Tuning a nanobody against a bacterial DUF736 protein

The target is a bacterial protein containing DUF736, a domain of unknown function. The binding site spans several strands and their neighboring loops, mixing hydrophobic side chains with charged ones.

Target sequence: MQRIGSFSRTEDGIFEGKVATLTVQIDVKFIPNPDVEDADSKLPDLLAFSNGAEIGAGWAKQEGGKPVFYTIRLDDPSWAAPLNAALFQNKFRSTRFDLVWSRVPARYADDA

Starting binder, a nanobody of 113 residues: DVQLQASGGGSVQAGGSLRLSCVASQNNIKFKAQGWYRQVPGSQRERVALIYGKDKLYAGSVEGRFTISRDNAKNSIYLQMNNLKPEDSAVYYCRAVAKRGYWGQGTQVTVSS

Here is the predicted structure of the unmutated complex.
């Protein structure tokens, strides 16, 4: 897994930071999704924006009723494939969150 | 309860402009989010533009062409739609979110080639 970004959380609950890979250098905000009205909603918990334009979403993963991390999917028409990552709170700096990239496992990995 | 009244829809040729307005019935509520959504028959309503706190956010399909704004003195939000395309034809709805979400009535936008 590779760290591709570092984020801070604002008082409004927005995560702000940069995503940096070899070919992608963008400012990103993760906004709490105002369209989520109940706990059973299938909508993403976070909306992802770069320079005010939507580029993806995030879904909270919970343990004991508290979010542990978010799974993140970013995509843009100019990219060859979506960018899959996870957003974790930093263990040593509780106001910081790390965006960690991983390549999606091959679908047939369990078949082998 | 909050009532939202949307207006400003109409017919325009491609490349044209329209300005949508949405007024809220109560002026003493601070909304955490306000926005514009659109829907074509048979499809789900999609978010077009959003004000969240101080940030203005747009769907990729309208970025650079549409501008959302808010006038707190008039208890209103607006959507300036420029360089309209036939794909922008839809019913447009405003939304305001506080402890719950409220929807306005739709206003039809029709863009002809």
């Amino acid at each position: 897994m590779q760290r591709i970004g570092s984020f801070s959380r604002t008082e409004d609950g927005i995560f702000e930071g940069k995503v940096a890979t070899l070919t992608v250098q963008i400012d990103v905000k993760f906004i709490p999704n105002p369209d989520v009205e109940d706990a059973d909603s299938k909508l993403p918990d976070l909306l992802a924006f770069s320079n005010g334009a939507e580029i993806g979403a995030g879904w909270a993963k919970q343990e004991g009723g508290k979010p542990v991390f978010y799974t993140i999917r970013l995509d843009d028409p100019s990219w060859a494939a979506p960018l899959n990552a996870a957003l974790f709170q930093n263990k040593f700096r509780s106001t910081r969150f790390d965006l960690v990239w991983s390549r999606v496992p091959a679908r047939y990995a369990d078949d082998a | 309860d909050v009532q939202l009244q949307a207006s400003g829809g109409g017919s325009v040729q491609a490349g044209g402009s329209l300005r949508l307005s949405c007024v809220a019935s109560q002026n003493n509520i601070k909304f955490k989010a306000q926005g514009w959504y659109r829907q074509v028959p048979g499809s789900q309503r999609e978010r077009v533009a959003l004000i969240y706190g101080k940030d203005k956010l747009y769907a990729g399909s309208v970025e650079g062409r549409f501008t959302i704004s808010r006038d707190n003195a008039k208890n209103s939000i607006y959507l300036q739609m420029n360089n309209l395309k036939p794909e922008d034809s839809a019913v447009y709805y405003c939304r305001a979110v506080a402890k719950r979400g409220y929807w306005g009535q739709g206003t039809q936008v029709t863009v002809s080639s």

All structures and binding effects described here are computed, and none is measured. Residues are numbered sequentially along each chain, without an antibody numbering scheme.

In the starting model, the binder's CDR2 residues Y52 and L57 together cover target I14, I31, P32 and F49, while binder A33 and L50 rest against target P34. Binder R47 pairs with target D35 and E54, and binder R95 with target D35 and E37. Each trial edits the best binder so far, called the parent.

Trial 1. Is L57D with R95Y a downgrade from the parent? Prediction: yes, a large one. In the parent, L57 lies against target I31 and F49, and R95 in CDR3 supplements its salt bridges with a hydrogen bond to the backbone of target P34. The variant cannot be placed on the target reliably, so its contacts are unknown. A carboxylate on a greasy patch and the loss of a positive charge beside an acidic loop could each be costly. Both edits are dropped.

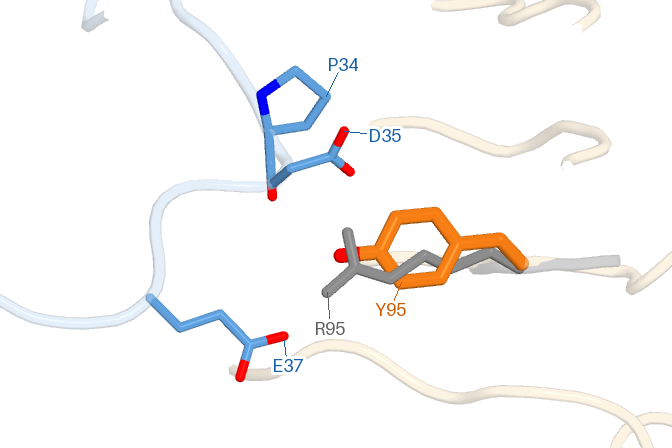
R95Y near target P34, D35 and E37, with the variant laid onto the parent's pose, the old side chain gray, the new one orange and target residues blue. In every panel, a dashed line is a polar contact in that particular model; a bond that most other predictions lack is treated as absent in the text.

Trial 2. Which binds more tightly, the parent or the variant with Y58F and R95K? Prediction: the variant. K95 keeps the salt bridges to target D35 and E37, though it gives up the hydrogen bond to target P34. In CDR2, F58 makes the same backbone hydrogen bonds to target G52 and E54 as the tyrosine. These contacts do not explain the gain, and neither edit can claim it alone. Both enter the parent.

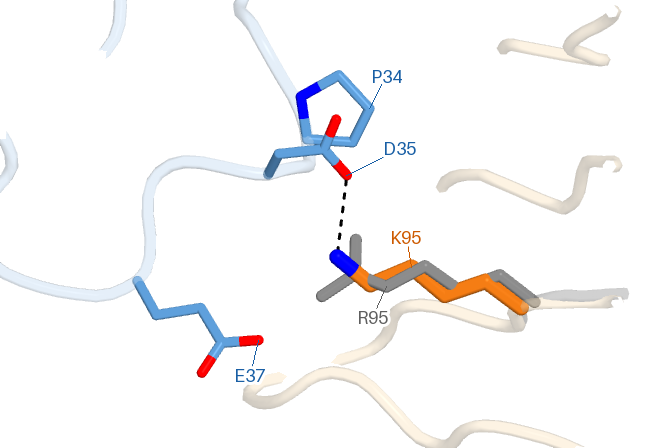
R95K beside target P34, D35 and E37.

Trial 3. What is the call on Y52Q: keep, cut or indifferent? Prediction: cut, as binding worsens sharply. Y52 lies across target I14, I31 and P32 and hydrogen bonds to the backbone of target D12. Glutamine only grazes these residues. It can form hydrogen bonds too, but it probably lacks the broad, rigid face that lets tyrosine cover a hydrophobic patch while reaching a polar partner.

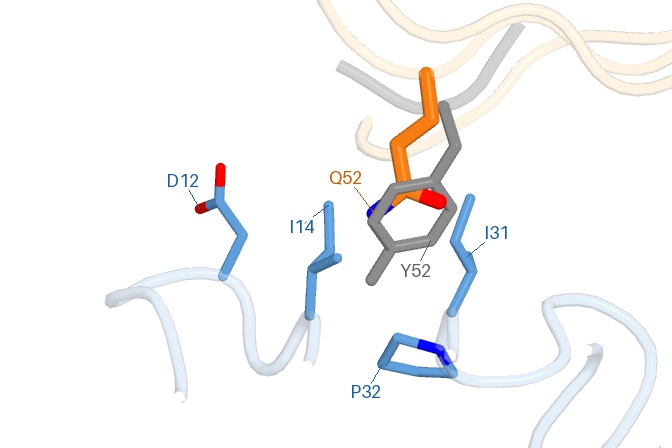
Y52Q with target D12, I14, I31 and P32.

Trial 4. Does L57S increase binding, decrease it or leave it unchanged? Prediction: a large decrease. Leucine contacts target I31 and F49, whereas serine touches target F49 and G52 and no longer reaches I31. A small polar side chain seems a poor cover for this nonpolar strand surface. The result also suggests that L57D could account for much of the loss in the first trial. L57 stays.

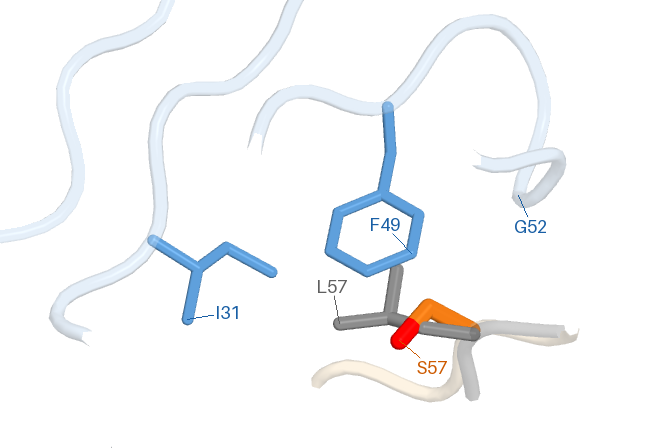
L57S with target I31, F49 and G52.

Trial 5. Would R100T loosen the binder's grip? Prediction: no, the grip stays about the same. This CDR3 position only brushes target E37, whether it holds arginine or threonine. An arginine near a glutamate can look useful, but without a steady salt bridge there is apparently little to lose. The parent retains R100.

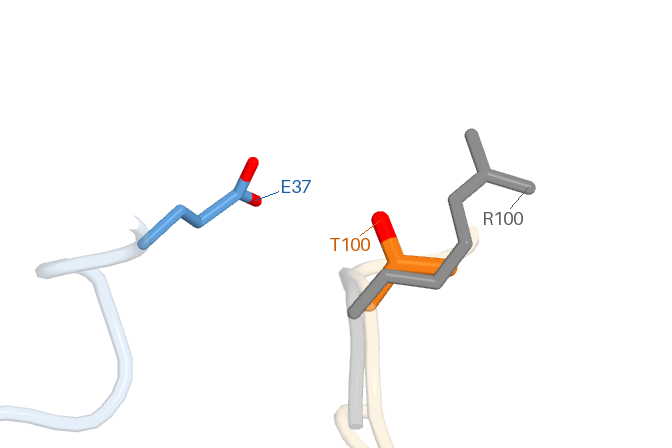
R100T near target E37.

Trial 6. Should G101H count as a downgrade? Prediction: yes, binding is weaker. The backbone of G101 in CDR3 hydrogen bonds to target E37. Histidine leans against that glutamate instead, and the bond disappears. Glycine may allow a backbone shape or a close approach that a larger residue hinders. The edit is discarded.

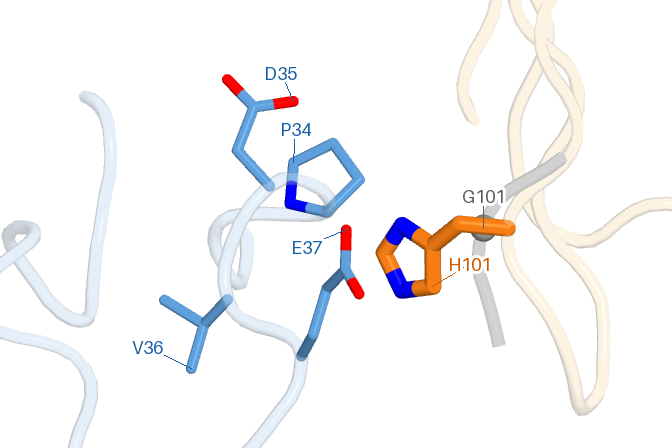
G101H with target P34, D35, V36 and E37.

Trial 7. Which holds the target more tightly, F58R or the parent? Prediction: neither, as they look equivalent. Arginine preserves the backbone hydrogen bonds to target G52 and E54, adds a bond to the backbone of target N51 and settles against target G52 and A53. Meanwhile, binder E63 loses its contact with target A53. The changes may cancel, or the shared backbone pairing may matter more than the side chain. F58 stays.

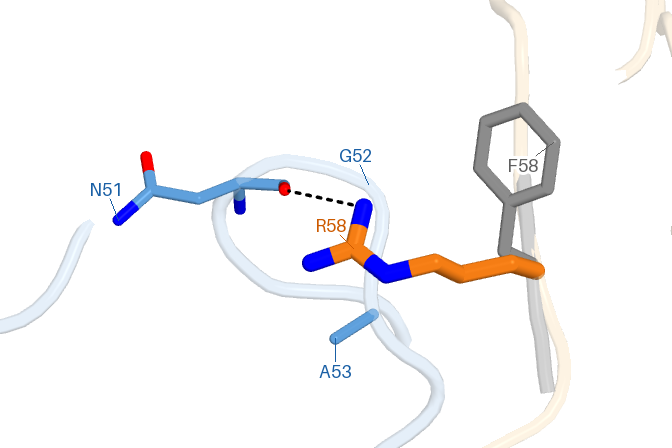
F58R with target N51, G52 and A53.

Trial 8. Keep, cut or indifferent for D55T with K56R? Prediction: cut, because binding worsens. D55 in CDR2 forms a salt bridge with target K29, although it also sits near the like charge of target E16. Threonine only skims target I14 and K29. Next door, K56 has a faint contact with target G52, and R56 has no lasting partner. Binder Y52 gains packing against target D12, but binder F58 loses its backbone bonds to target G52 and E54. That lost pairing may contribute, though the blame cannot be assigned to either edit.

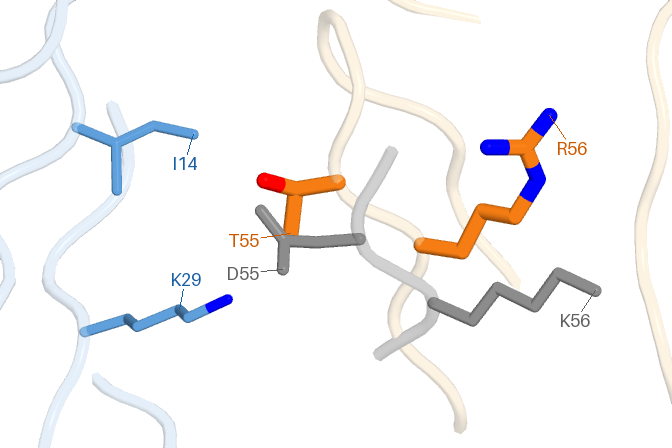
D55T and K56R with target I14 and K29.

Trial 9. Is binding increased, decreased or unchanged by K56M? Prediction: increased. Lysine and methionine both make only glancing contact with target G52, so direct contacts offer no explanation. Removing a positive charge might help this stretch of CDR2 indirectly, but that is conjecture. M56 joins the parent.

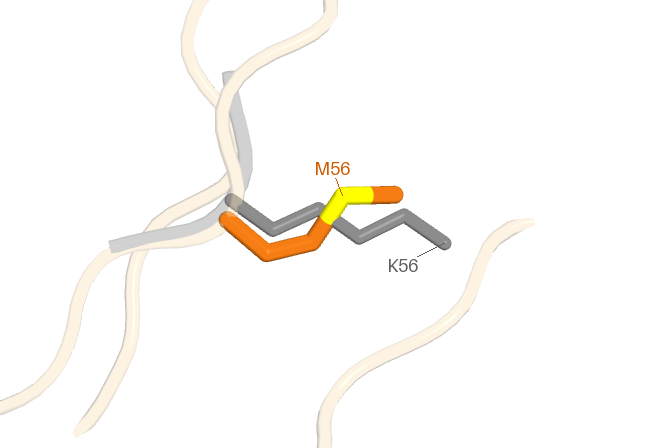
K56M, with no target residue close enough to draw.

Trial 10. Would the binder lose grip with A98S? Prediction: no, its hold is essentially unchanged. Neither alanine nor serine at this CDR3 position keeps in contact with the target, so the added hydroxyl presumably has nothing to engage. The edit is not carried forward.

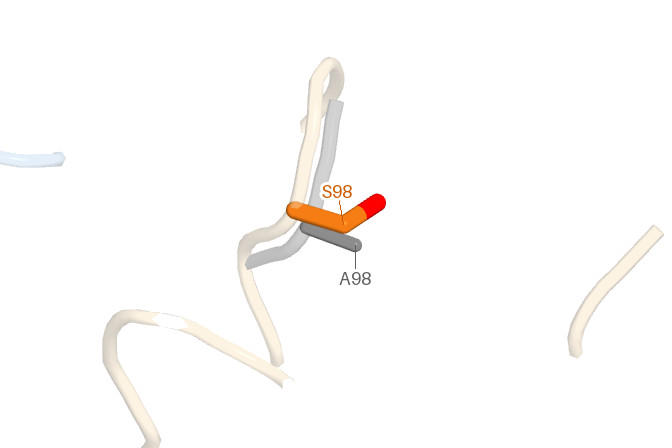
A98S, with no target residue near enough to show.

Trial 11. Is the combination of Y52V, F58L and K95H a step down? Prediction: yes, a long step down. No reliable bound arrangement emerges, so only the parent's contacts can guide the explanation. Valine removes the ring that covers target I14, I31 and P32. Histidine, mostly uncharged at neutral pH, is an unlikely substitute for lysine between target D35 and E37. Leucine could in principle keep the backbone bonds of F58, but the separate effects are unresolved. The parent stands.

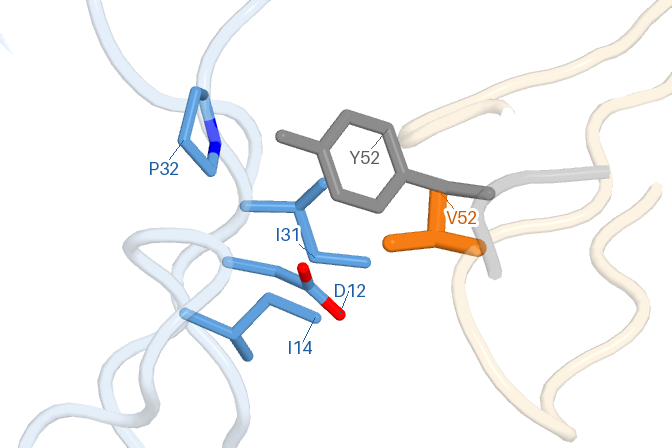
Y52V with target D12, I14, I31 and P32.

Trial 12. Which is the tighter binder, the parent or the variant with G53S, D55L and R100T? Prediction: the variant. In CDR2, G53 has no steady partner, while S53 touches target D12 and hydrogen bonds to it. L55 trades the salt bridge with target K29 for packing against target I14 and K29, plausibly using the lysine's long hydrocarbon stem. T100 just grazes target E37, which R100 does not steadily reach in this parent. The backbone bond from binder G101 to target E37, also absent in this parent, returns. R100T was neutral on its own earlier, which points toward the CDR2 pair without isolating either edit. All three are carried forward.

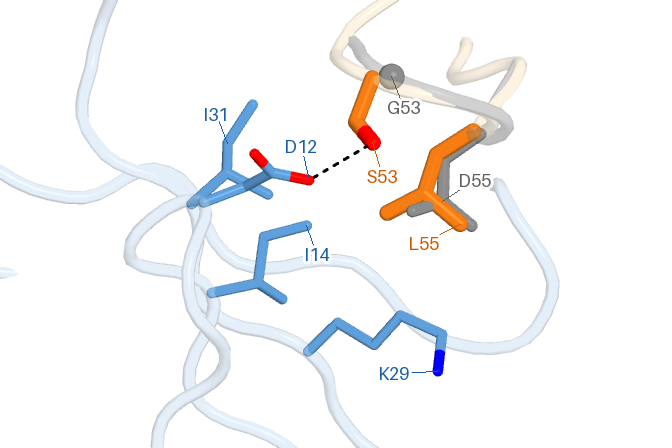
D55L and G53S with target D12, I14, K29 and I31.

Trial 13. What is the call on L50I with L57F? Prediction: cut, since binding declines. L50 in CDR2 sits against target P34, but isoleucine scarcely reaches target I31 or P34. F57 keeps the leucine's contacts with target I31 and F49 and adds target K29. Elsewhere, binder Y52 gains contact with target D12, while binder L55 loses target I14 and binder V97 loses target P34. Both edits are hydrophobic, so the trouble is probably shape, with different branching or extra bulk unsettling the neighbors.

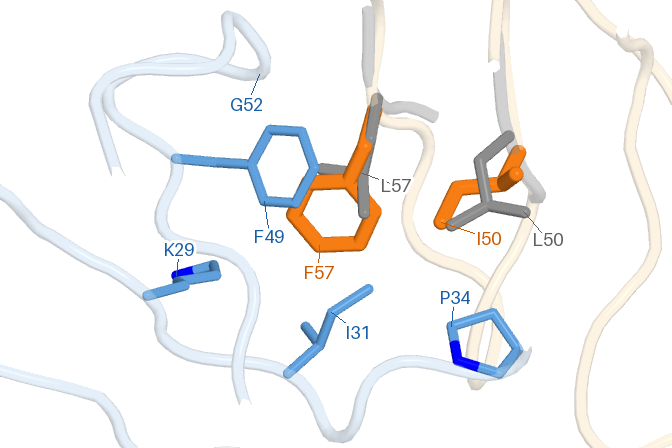
L57F and L50I with target K29, I31, P34, F49 and G52.

Trial 14. Does V97I raise binding, lower it or leave it alone? Prediction: it is about unchanged. Valine and isoleucine at this CDR3 position both rest on target P34. The extra carbon appears to fit without adding anything useful, and the parent keeps V97.

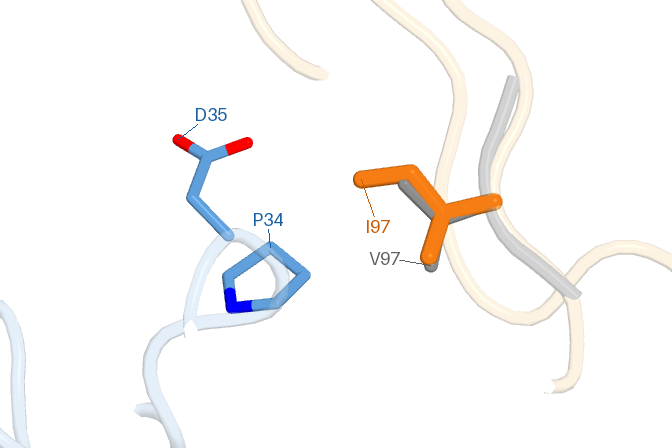
V97I beside target P34 and D35.

Trial 15. Would T100L weaken the hold on the target? Prediction: no, it stays much the same. Threonine has only a marginal contact with target E37, and leucine has no steady one. Charged, polar and hydrophobic residues all fare similarly here, suggesting that this side chain lies outside the working interface. T100 remains.

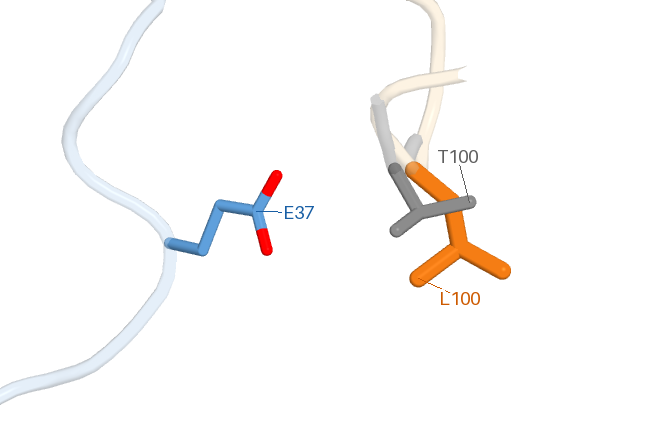
T100L near target E37.

Trial 16. Do L50F, Y52R and G101S together amount to a downgrade? Prediction: yes, a severe one. F50 keeps contact with target P34 and extends to target L47 and F49. R52 still touches target I31 and P32, but loses the tyrosine's packing on target I14 and its bond to target D12. S101 hydrogen bonds to target E37 in place of the glycine's backbone bond. Binder A33 and V97 also come away from target P34, and binder L55 from target I14. Losing Y52 is a likely contributor, given Y52Q, and a bulky F50 may displace its neighbors. None of the edits is kept.

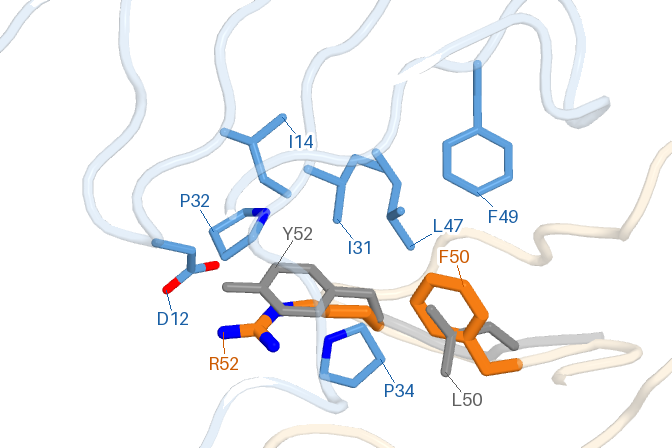
Y52R and L50F with target D12, I14, I31, P32, P34, L47 and F49.

The best design is the one from trial 12, carrying G53S, D55L, K56M, Y58F, R95K and R100T. It is predicted to bind far better than the starting nanobody, and its interface is modelled with confidence.

Final sequence: DVQLQASGGGSVQAGGSLRLSCVASQNNIKFKAQGWYRQVPGSQRERVALIYSKLMLFAGSVEGRFTISRDNAKNSIYLQMNNLKPEDSAVYYCKAVAKTGYWGQGTQVTVSS

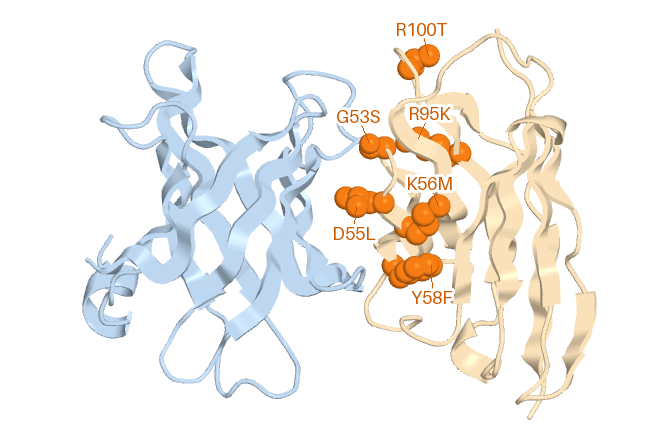
The final complex, with the target pale blue, the binder pale orange and side chains that differ from the start shown as orange spheres.

So what does this target want? The predictions favor a closely fitted hydrophobic cover over its strands. Binder position 52 does best with tyrosine, spanning target I14, I31 and P32 and bonding to target D12, and position 57 with leucine on target I31 and F49. Binder S53 and L55, favored as part of a combination, extend that surface, while M56 helps for reasons the contacts do not reveal. Binder position 58 pairs its backbone with target G52 and E54 and accepts phenylalanine or arginine.

At the target's acidic loop, the favored design surrounds P34 with binder A33, L50 and V97. It meets target D35 with a hydrogen bond from binder Y37 and positive charges from R47 and K95, and target E37 with the backbone of G101. Binder positions 98 and 100 tolerate the substitutions tried. The predictions argue against replacing Y52, making position 57 small or polar, or putting histidine at 101. With less certainty, because those edits came in groups, they also discourage removing the charge at 95 or crowding positions 50 and 57 with aromatic rings.